A valine on one strand of the target, flanked by a proline and a second valine, lay at the heart of this binding site. The target was the UPF0235 protein CFH03_01348 from unclassified Alphaproteobacteria, possibly just one domain of it, and the binder was a 117-residue nanobody. All structures and outcomes here were computed, and none was measured in a lab.

Target sequence: MADSSPFSKAPGGTFLNLRLTPKASENRIGPVVTDADGEAVLKVAVTAPPEDGKANKAMIKLLAQSWRLPKIALSVKKGATGQRKTLLIDAPVAELLKRVDKNS

Starting binder: QVQLAESGGGLVQPGGSLRLSCSASGGTSRILAMGWYRQAPGKQRELVASIGMGSSAKTNYADSVKGRFTISRDNVEKRVYLEMNNLKPEDTAVYYCNAATLTRLYWGQGTQVTVSS

This is the structural model for those sequences.
């Protein structure tokens, strides 16, 4: 079985596949898990409710703070209304992975 | 990168027991969870059990194995064990060790478990 990552190179940045859980008891990033389709996704939990884009906004805030990126560097490219999402992150994949691996 | 080594699979009669072991090496300080998945012929790979490798040892089990299987860890050596008791023919599968970080999933080569008369 091949190792896998939810992070991949995108034109001018990084694609990140994730699964967002709204209304969680606490904010949490990770770990990476296998989703139902066999693909690697990063689990993210936020306390914010799903309505009116609130969970998406909380997710972006959490990730930007943790990875020391400006919020405008993160955008939802797919899955705005579902739990499975693809983000585009305006940072080279190698640089982003260093930020994530440092437990920032 | 993280490398996983599994052992302990084999052939056992229904009602029997096996113990799987998995050790992680290479870059292990970033491992957040380890566990076991299994895949039977013609079926999708499914989670069997997982355990947290950080300060918390939170466990999760598939409903089909609760009460029969126990996952445990040695967090210093980055090793996990799966004690499998009261084995049934339905447990026949290749069992894969898994480790997860914030950025990647890592997999072992798999070990065959066969439960048959």

Numbering is sequential along each chain, with no antibody scheme. That valine, the target's V32, shared a backbone hydrogen bond with T101 in the binder's CDR3. The starting design was the first lead, and each round made one edit to the current lead.

## Round 1: R30S

For R30S in CDR1, predicted binding was about unchanged. The arginine had rested against the target's D101 and hydrogen-bonded to its backbone, whereas serine found no steady partner. The bond from the binder's T103 to D101 also vanished, suggesting that these polar links contributed little. The current lead kept R30.

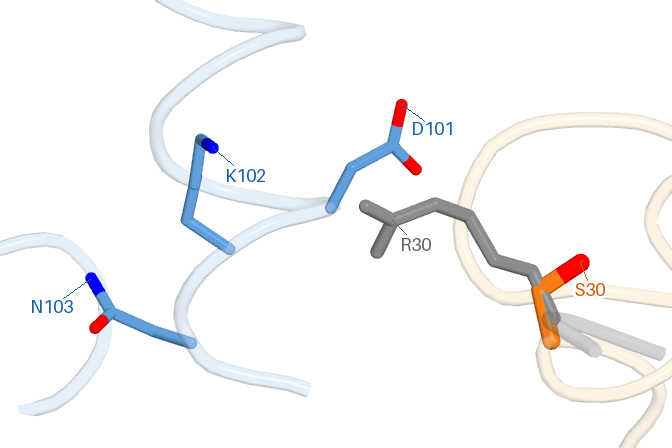
R30S near the target's D101, K102 and N103, with the old side chain gray, the new one orange and target residues blue. Here and below, any dashes link polar atoms that lie close in one sampled model; the discussion ignores those that don't recur across predictions.

## Round 2: T103P

Predicted affinity with T103P in CDR3 was severely compromised. Threonine had made a backbone hydrogen bond to the target's S5, touched F7, L97 and V100, and bonded to D101. The variant could not be placed reliably and was dropped. Proline lacks a backbone NH and restricts the chain, either of which may have disrupted the loop.

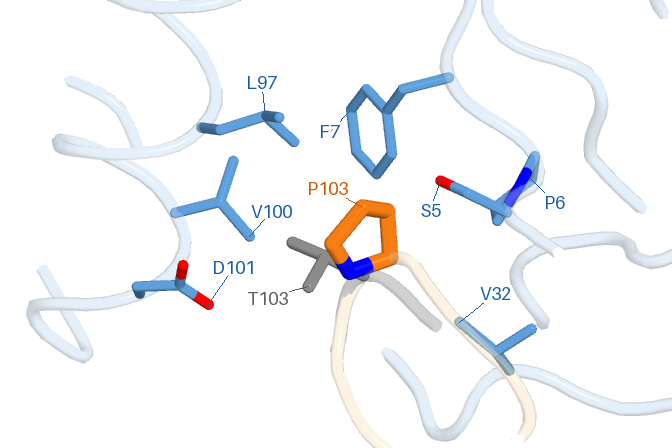
T103P laid onto the earlier design's pose, among the target's S5, F7, L97, V100 and D101.

## Round 3: L105Y

With L105Y in CDR3, the binder was expected to bind far less tightly. Leucine had paired its backbone with the target's S4 and nestled against V32, V33, T34 and A40. No dependable binding pose emerged for tyrosine, whose large, rigid ring probably did not fit there. Leucine stayed.

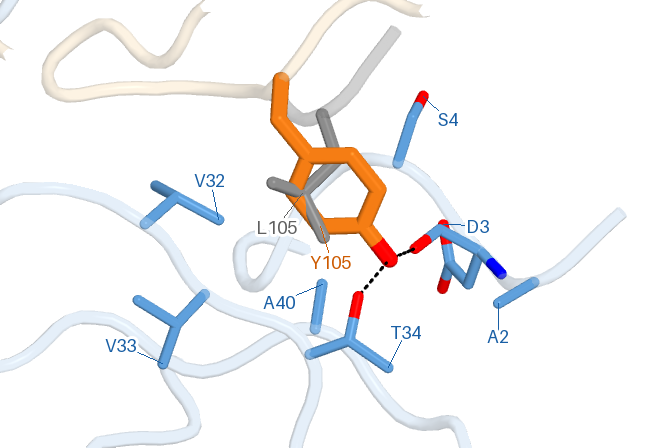
L105Y beside the target's S4, V32, V33, T34 and A40.

## Round 4: L105M

Modelled affinity after L105M stood about level with that of the current lead. Flexible methionine reproduced all of leucine's contacts. Elsewhere the binder's R104 reached the target's S4, while its Y96, Y106 and W107 lost contacts with the target's N-terminal M1 and D3. The edit was not kept.

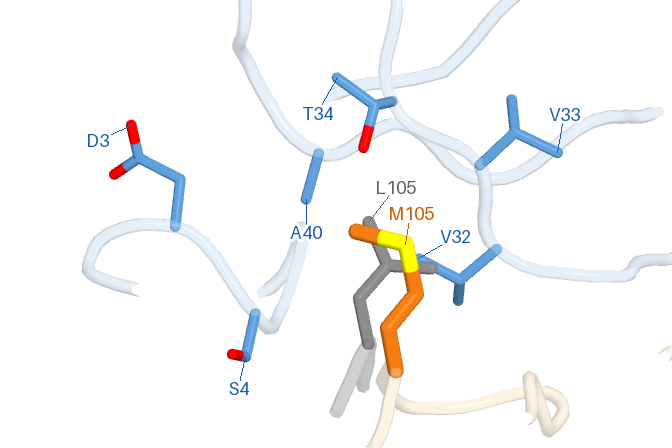
L105M with the target's S4, V32, V33, T34 and A40.

## Round 5: T103I

If T103I were made, binding would probably be much the same. Isoleucine preserved the backbone bond to the target's S5 and the contacts with F7, L97 and V100, but had no hydroxyl to offer D101. The binder's framework R45 gained a bond to the backbone of the target's G38. Gains and losses may have cancelled, and threonine remained.

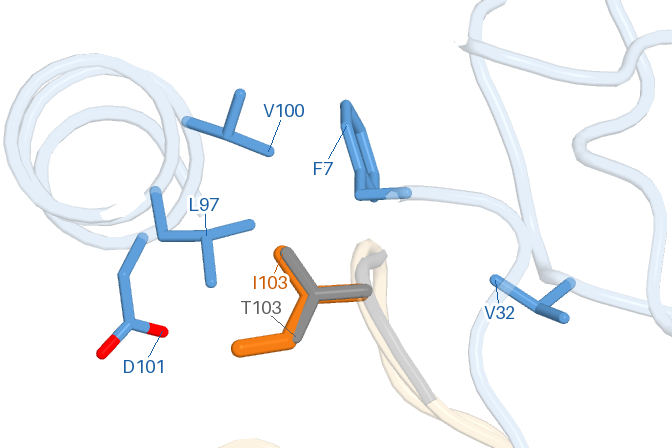
T103I among the target's F7, L97, V100 and D101.

## Round 6: L102K

For L102K in CDR3, predicted binding suffered. Leucine had lain against the target's I29 and V100. Lysine kept V100 but left I29, instead touching S104 and bonding to the backbone of the target's N103. A charged tip seemed a poor exchange for hydrophobic contact with I29, and the edit was discarded.

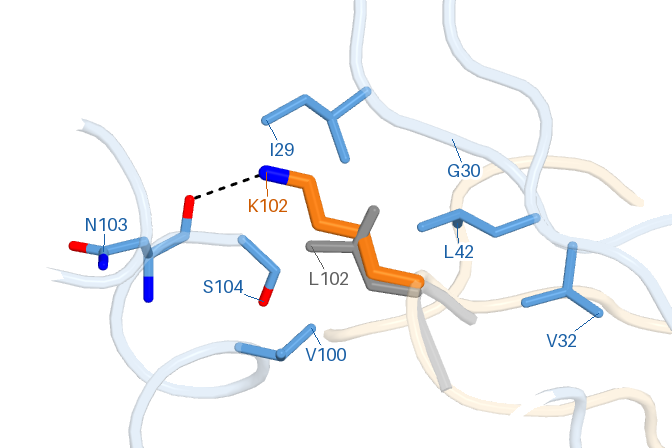
L102K near the target's I29, V100, N103 and S104.

## Round 7: L105T

Predicted affinity with L105T was essentially unaltered. The shorter threonine retained the backbone bond to the target's S4, but of leucine's hydrophobic contacts only V32 survived. The binder's W107 picked up the target's T34, perhaps compensating, and its T103 lost the bond to D101. The current lead was unchanged.

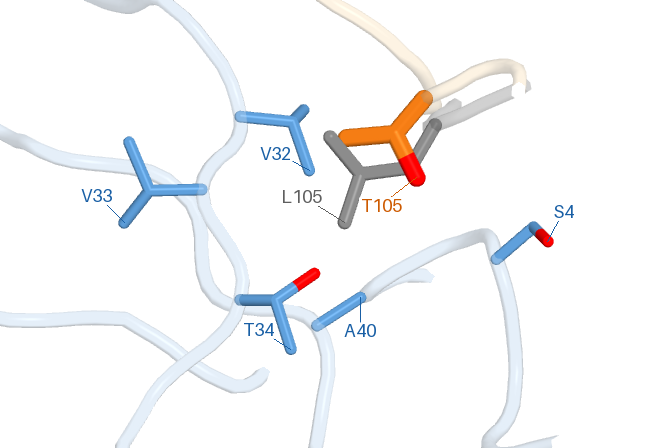
L105T beside the target's S4, V32, V33, T34 and A40.

## Round 8: A100I

With A100I in CDR3, the binder was expected to bind much more weakly. Alanine had only grazed the target's P31 and V32, and the isoleucine variant yielded no trustworthy complex. Such light contact need not mean spare room: a branched side chain may have crowded the strand or distorted the loop. The edit was rejected.

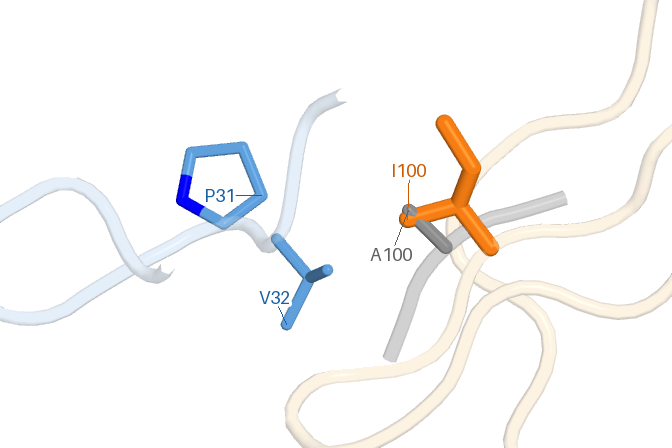
A100I next to the target's P31 and V32.

## Round 9: L105N

Modelled affinity after L105N fell below that of the current lead. Asparagine kept the backbone bond to the target's S4 and added bonds to T34 and the V33 backbone, while the binder's R104 met the target's D3 and S4. However, leucine's hydrophobic contacts were gone, and the new bonds apparently did not repay that loss. Leucine was retained.

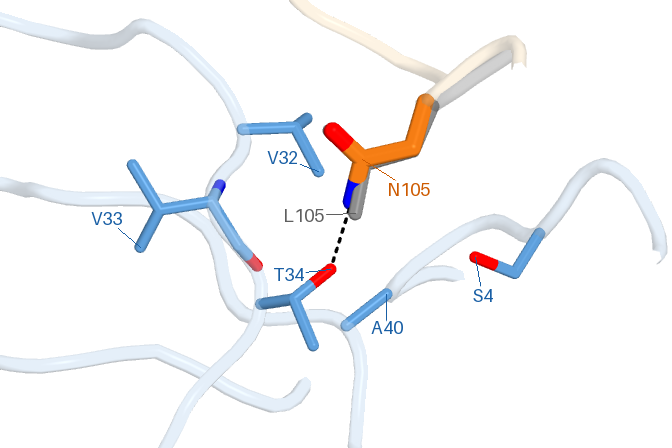
L105N with the target's S4, V32, V33 and T34.

## Round 10: L32A

If L32A were made in CDR1, binding would probably be little affected. The binder's leucine had leaned on the target's P31, which alanine merely brushed, and its L102 lost contact with the target's I29. A large side chain seemed unnecessary here, but the edit was not adopted.

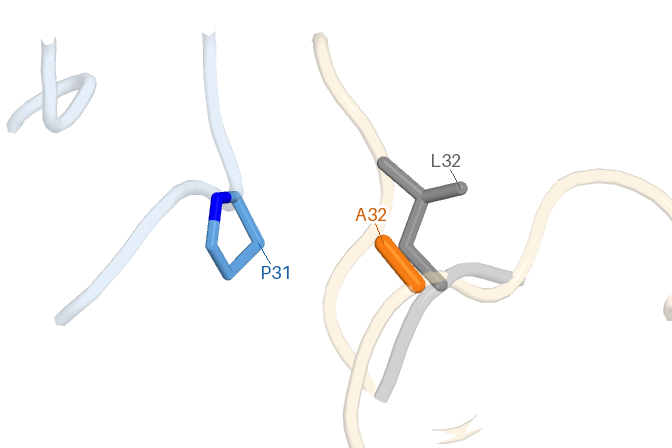
L32A opposite the target's P31.

## Round 11: A100G

For A100G, predicted binding improved. Glycine, like alanine, made only glancing contact with the target's P31 and V32. However, the binder's A33 now settled against P31, while its T103 lost the bond to the target's D101. Removing the methyl group may have let CDR1 draw closer or the CDR3 backbone relax. This variant became the current lead.

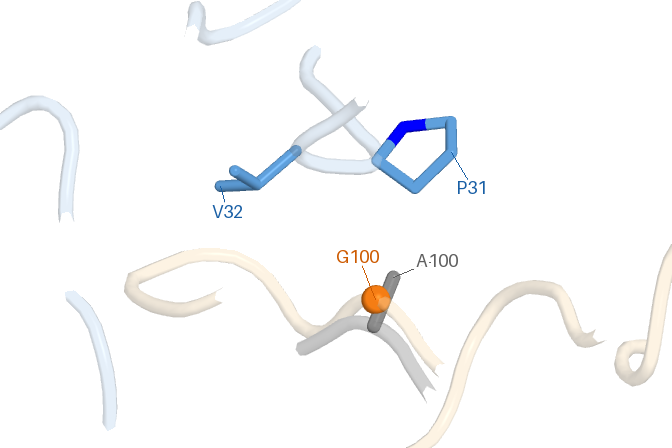
A100G next to the target's P31 and V32.

## Round 12: L32I

Predicted affinity with L32I was about the same as before. Isoleucine met the target's P31 just as leucine had, adding to the impression that side-chain shape mattered little at this binder position. The current lead kept leucine.

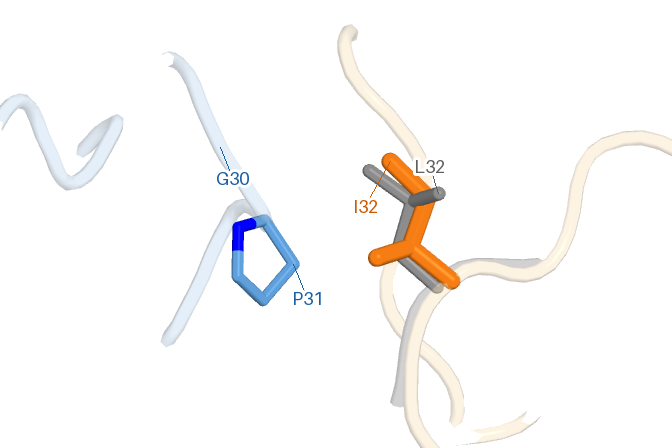
L32I near the target's G30 and P31.

## Round 13: L105H

With L105H, the binder was expected to bind less tightly. Histidine preserved the backbone bond to the target's S4 and the contacts with V32, V33 and T34, and it added contact with S4 and a bond to T34. These contacts did not explain the decline, though a rigid ring may have been awkward here, as with tyrosine. The edit was dropped.

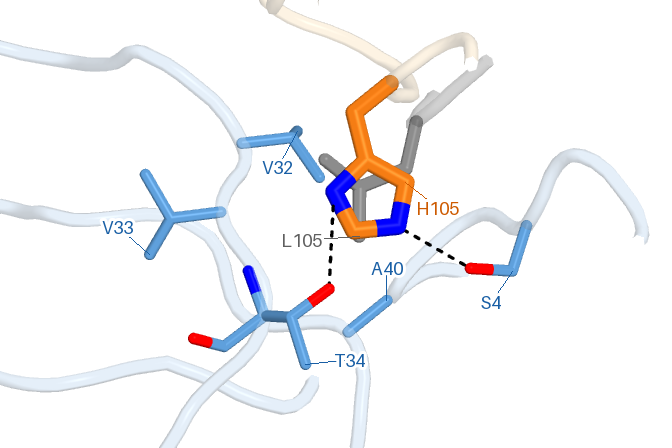
L105H among the target's S4, V32, V33 and T34.

## Round 14: G100L

Modelled affinity after G100L stood below that of the current lead. Leucine pressed on the target's P31, which glycine had only skimmed, but the binder's A33 lost P31 and its framework Y37 lost T34. As with isoleucine, bulk here seemed to keep the rest of the binder from seating well. Glycine stayed.

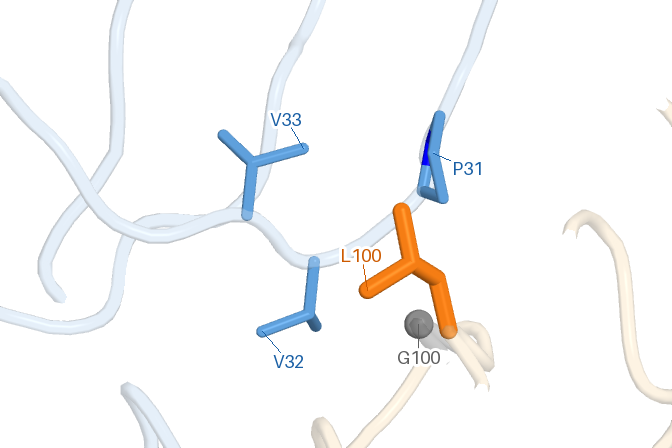
G100L against the target's P31, V32 and V33.

## Round 15: T103I

If T103I were made in the G100 design, binding would probably be improved. Isoleucine kept the backbone bond to the target's S5 and the contacts with F7, L97 and V100, and now also touched D101, although the binder's L102 slipped off V100. The same edit had been neutral in round 5, but this time threonine had no bond to D101 to give up, which may explain the difference. The current lead now carried A100G and T103I.

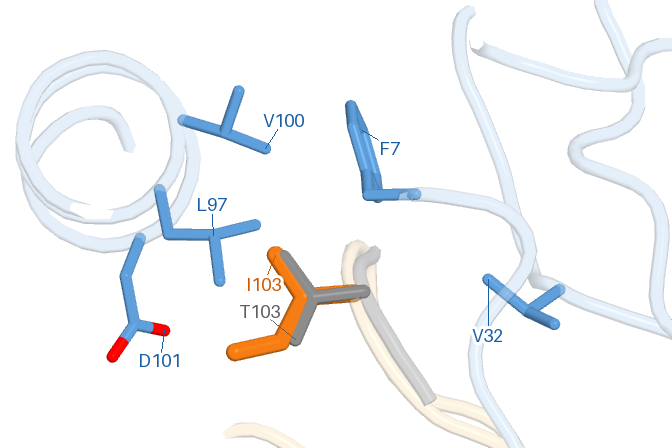
T103I in the G100 design, among the target's F7, L97, V100 and D101.

## Round 16: T101F

For T101F in CDR3, predicted binding worsened. The backbone bond to the target's V32 persisted, but the ring found nothing to touch on the target. The binder's R104 and L105 gained contact with S4, while L105 lost T34 and the framework's R45 and Y96 lost M1. The cost may therefore have been indirect, and threonine was kept.

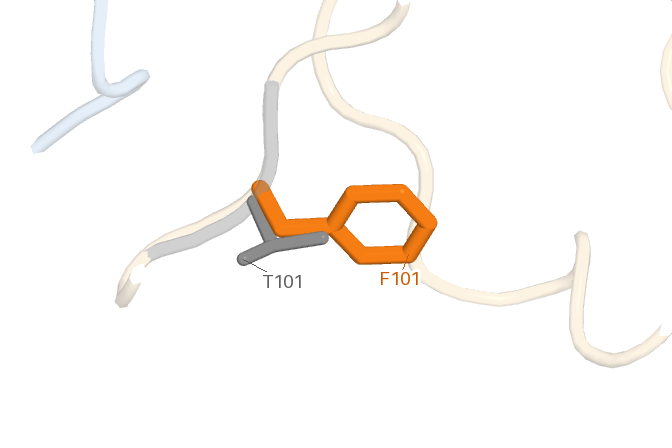
T101F, with no target residue close enough to be drawn.

## Round 17: R104S

Predicted affinity with R104S in CDR3 was reduced. Arginine had hovered by the target's D3, S4, S5 and V32, and serine kept faint contact with all but D3. Lost attraction to that acidic residue was a possible cause, though contacts this slight could not settle it. Arginine remained.

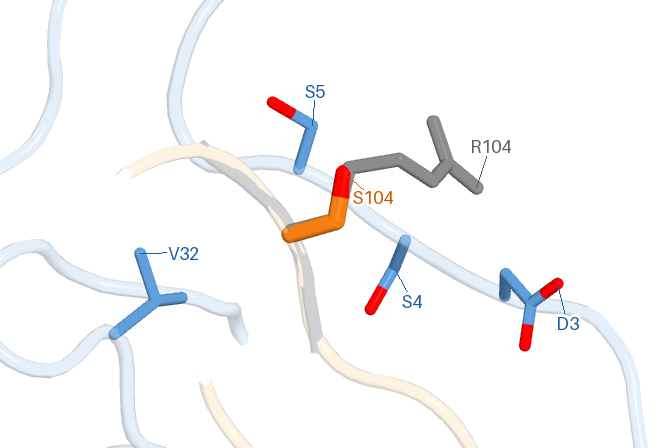
R104S near the target's D3, S4, S5 and V32.

## Round 18: L105Q

With L105Q, the binder was expected to bind far more tightly. Glutamine kept leucine's backbone bond to the target's S4 and its contact with V32 and V33. It also lay against S4 and hydrogen-bonded to T34 and to the backbones of D3 and T34. The binder's Y37 gained a bond to the T34 backbone and its W107 touched T34, while I103 lost the target's F7 and W107 its bond to D3. Longer than asparagine and more flexible than histidine, glutamine apparently linked the target's N-terminal loop to its strand without sacrificing hydrophobic contact. The edit was kept.

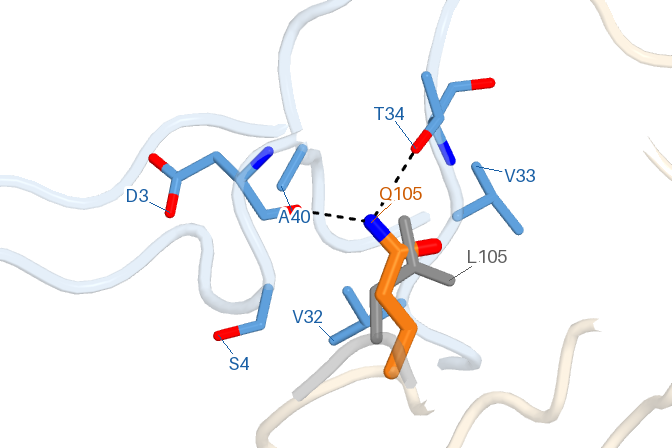
L105Q among the target's D3, S4, V32, V33 and T34.

## The resulting design

The best design overall combined A100G, T103I and L105Q. Its interface was modelled with confidence, and it was predicted to bind far better than the start.

Final binder: QVQLAESGGGLVQPGGSLRLSCSASGGTSRILAMGWYRQAPGKQRELVASIGMGSSAKTNYADSVKGRFTISRDNVEKRVYLEMNNLKPEDTAVYYCNAGTLIRQYWGQGTQVTVSS

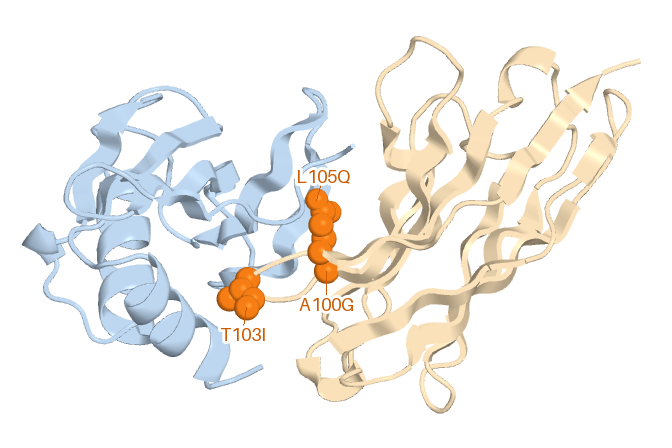
The whole final complex, with the target pale blue, the binder pale orange and side chains that differ from the start as orange spheres.

## What the target wanted

The predictions favored a CDR3 anchored through its backbone, with binder positions 101, 103 and 105 bonded to the target's V32, S5 and S4 respectively. At 105 they preferred glutamine, long and flexible with an amide tip, which covered V32 and V33 while bonding to D3 and T34. Leucine, methionine and threonine were tolerated there.

Elsewhere on the binder, they favored glycine at 100, leucine at 102 against the target's I29, and arginine at 104. Once glycine was in place, isoleucine suited 103, facing the target's L97 and V100. CDR1 positions 30 and 32 accepted the replacements tried. The changes to avoid were bulk at 100, phenylalanine at 101, lysine at 102, proline at 103, serine at 104, and rings or the short amide of asparagine at 105.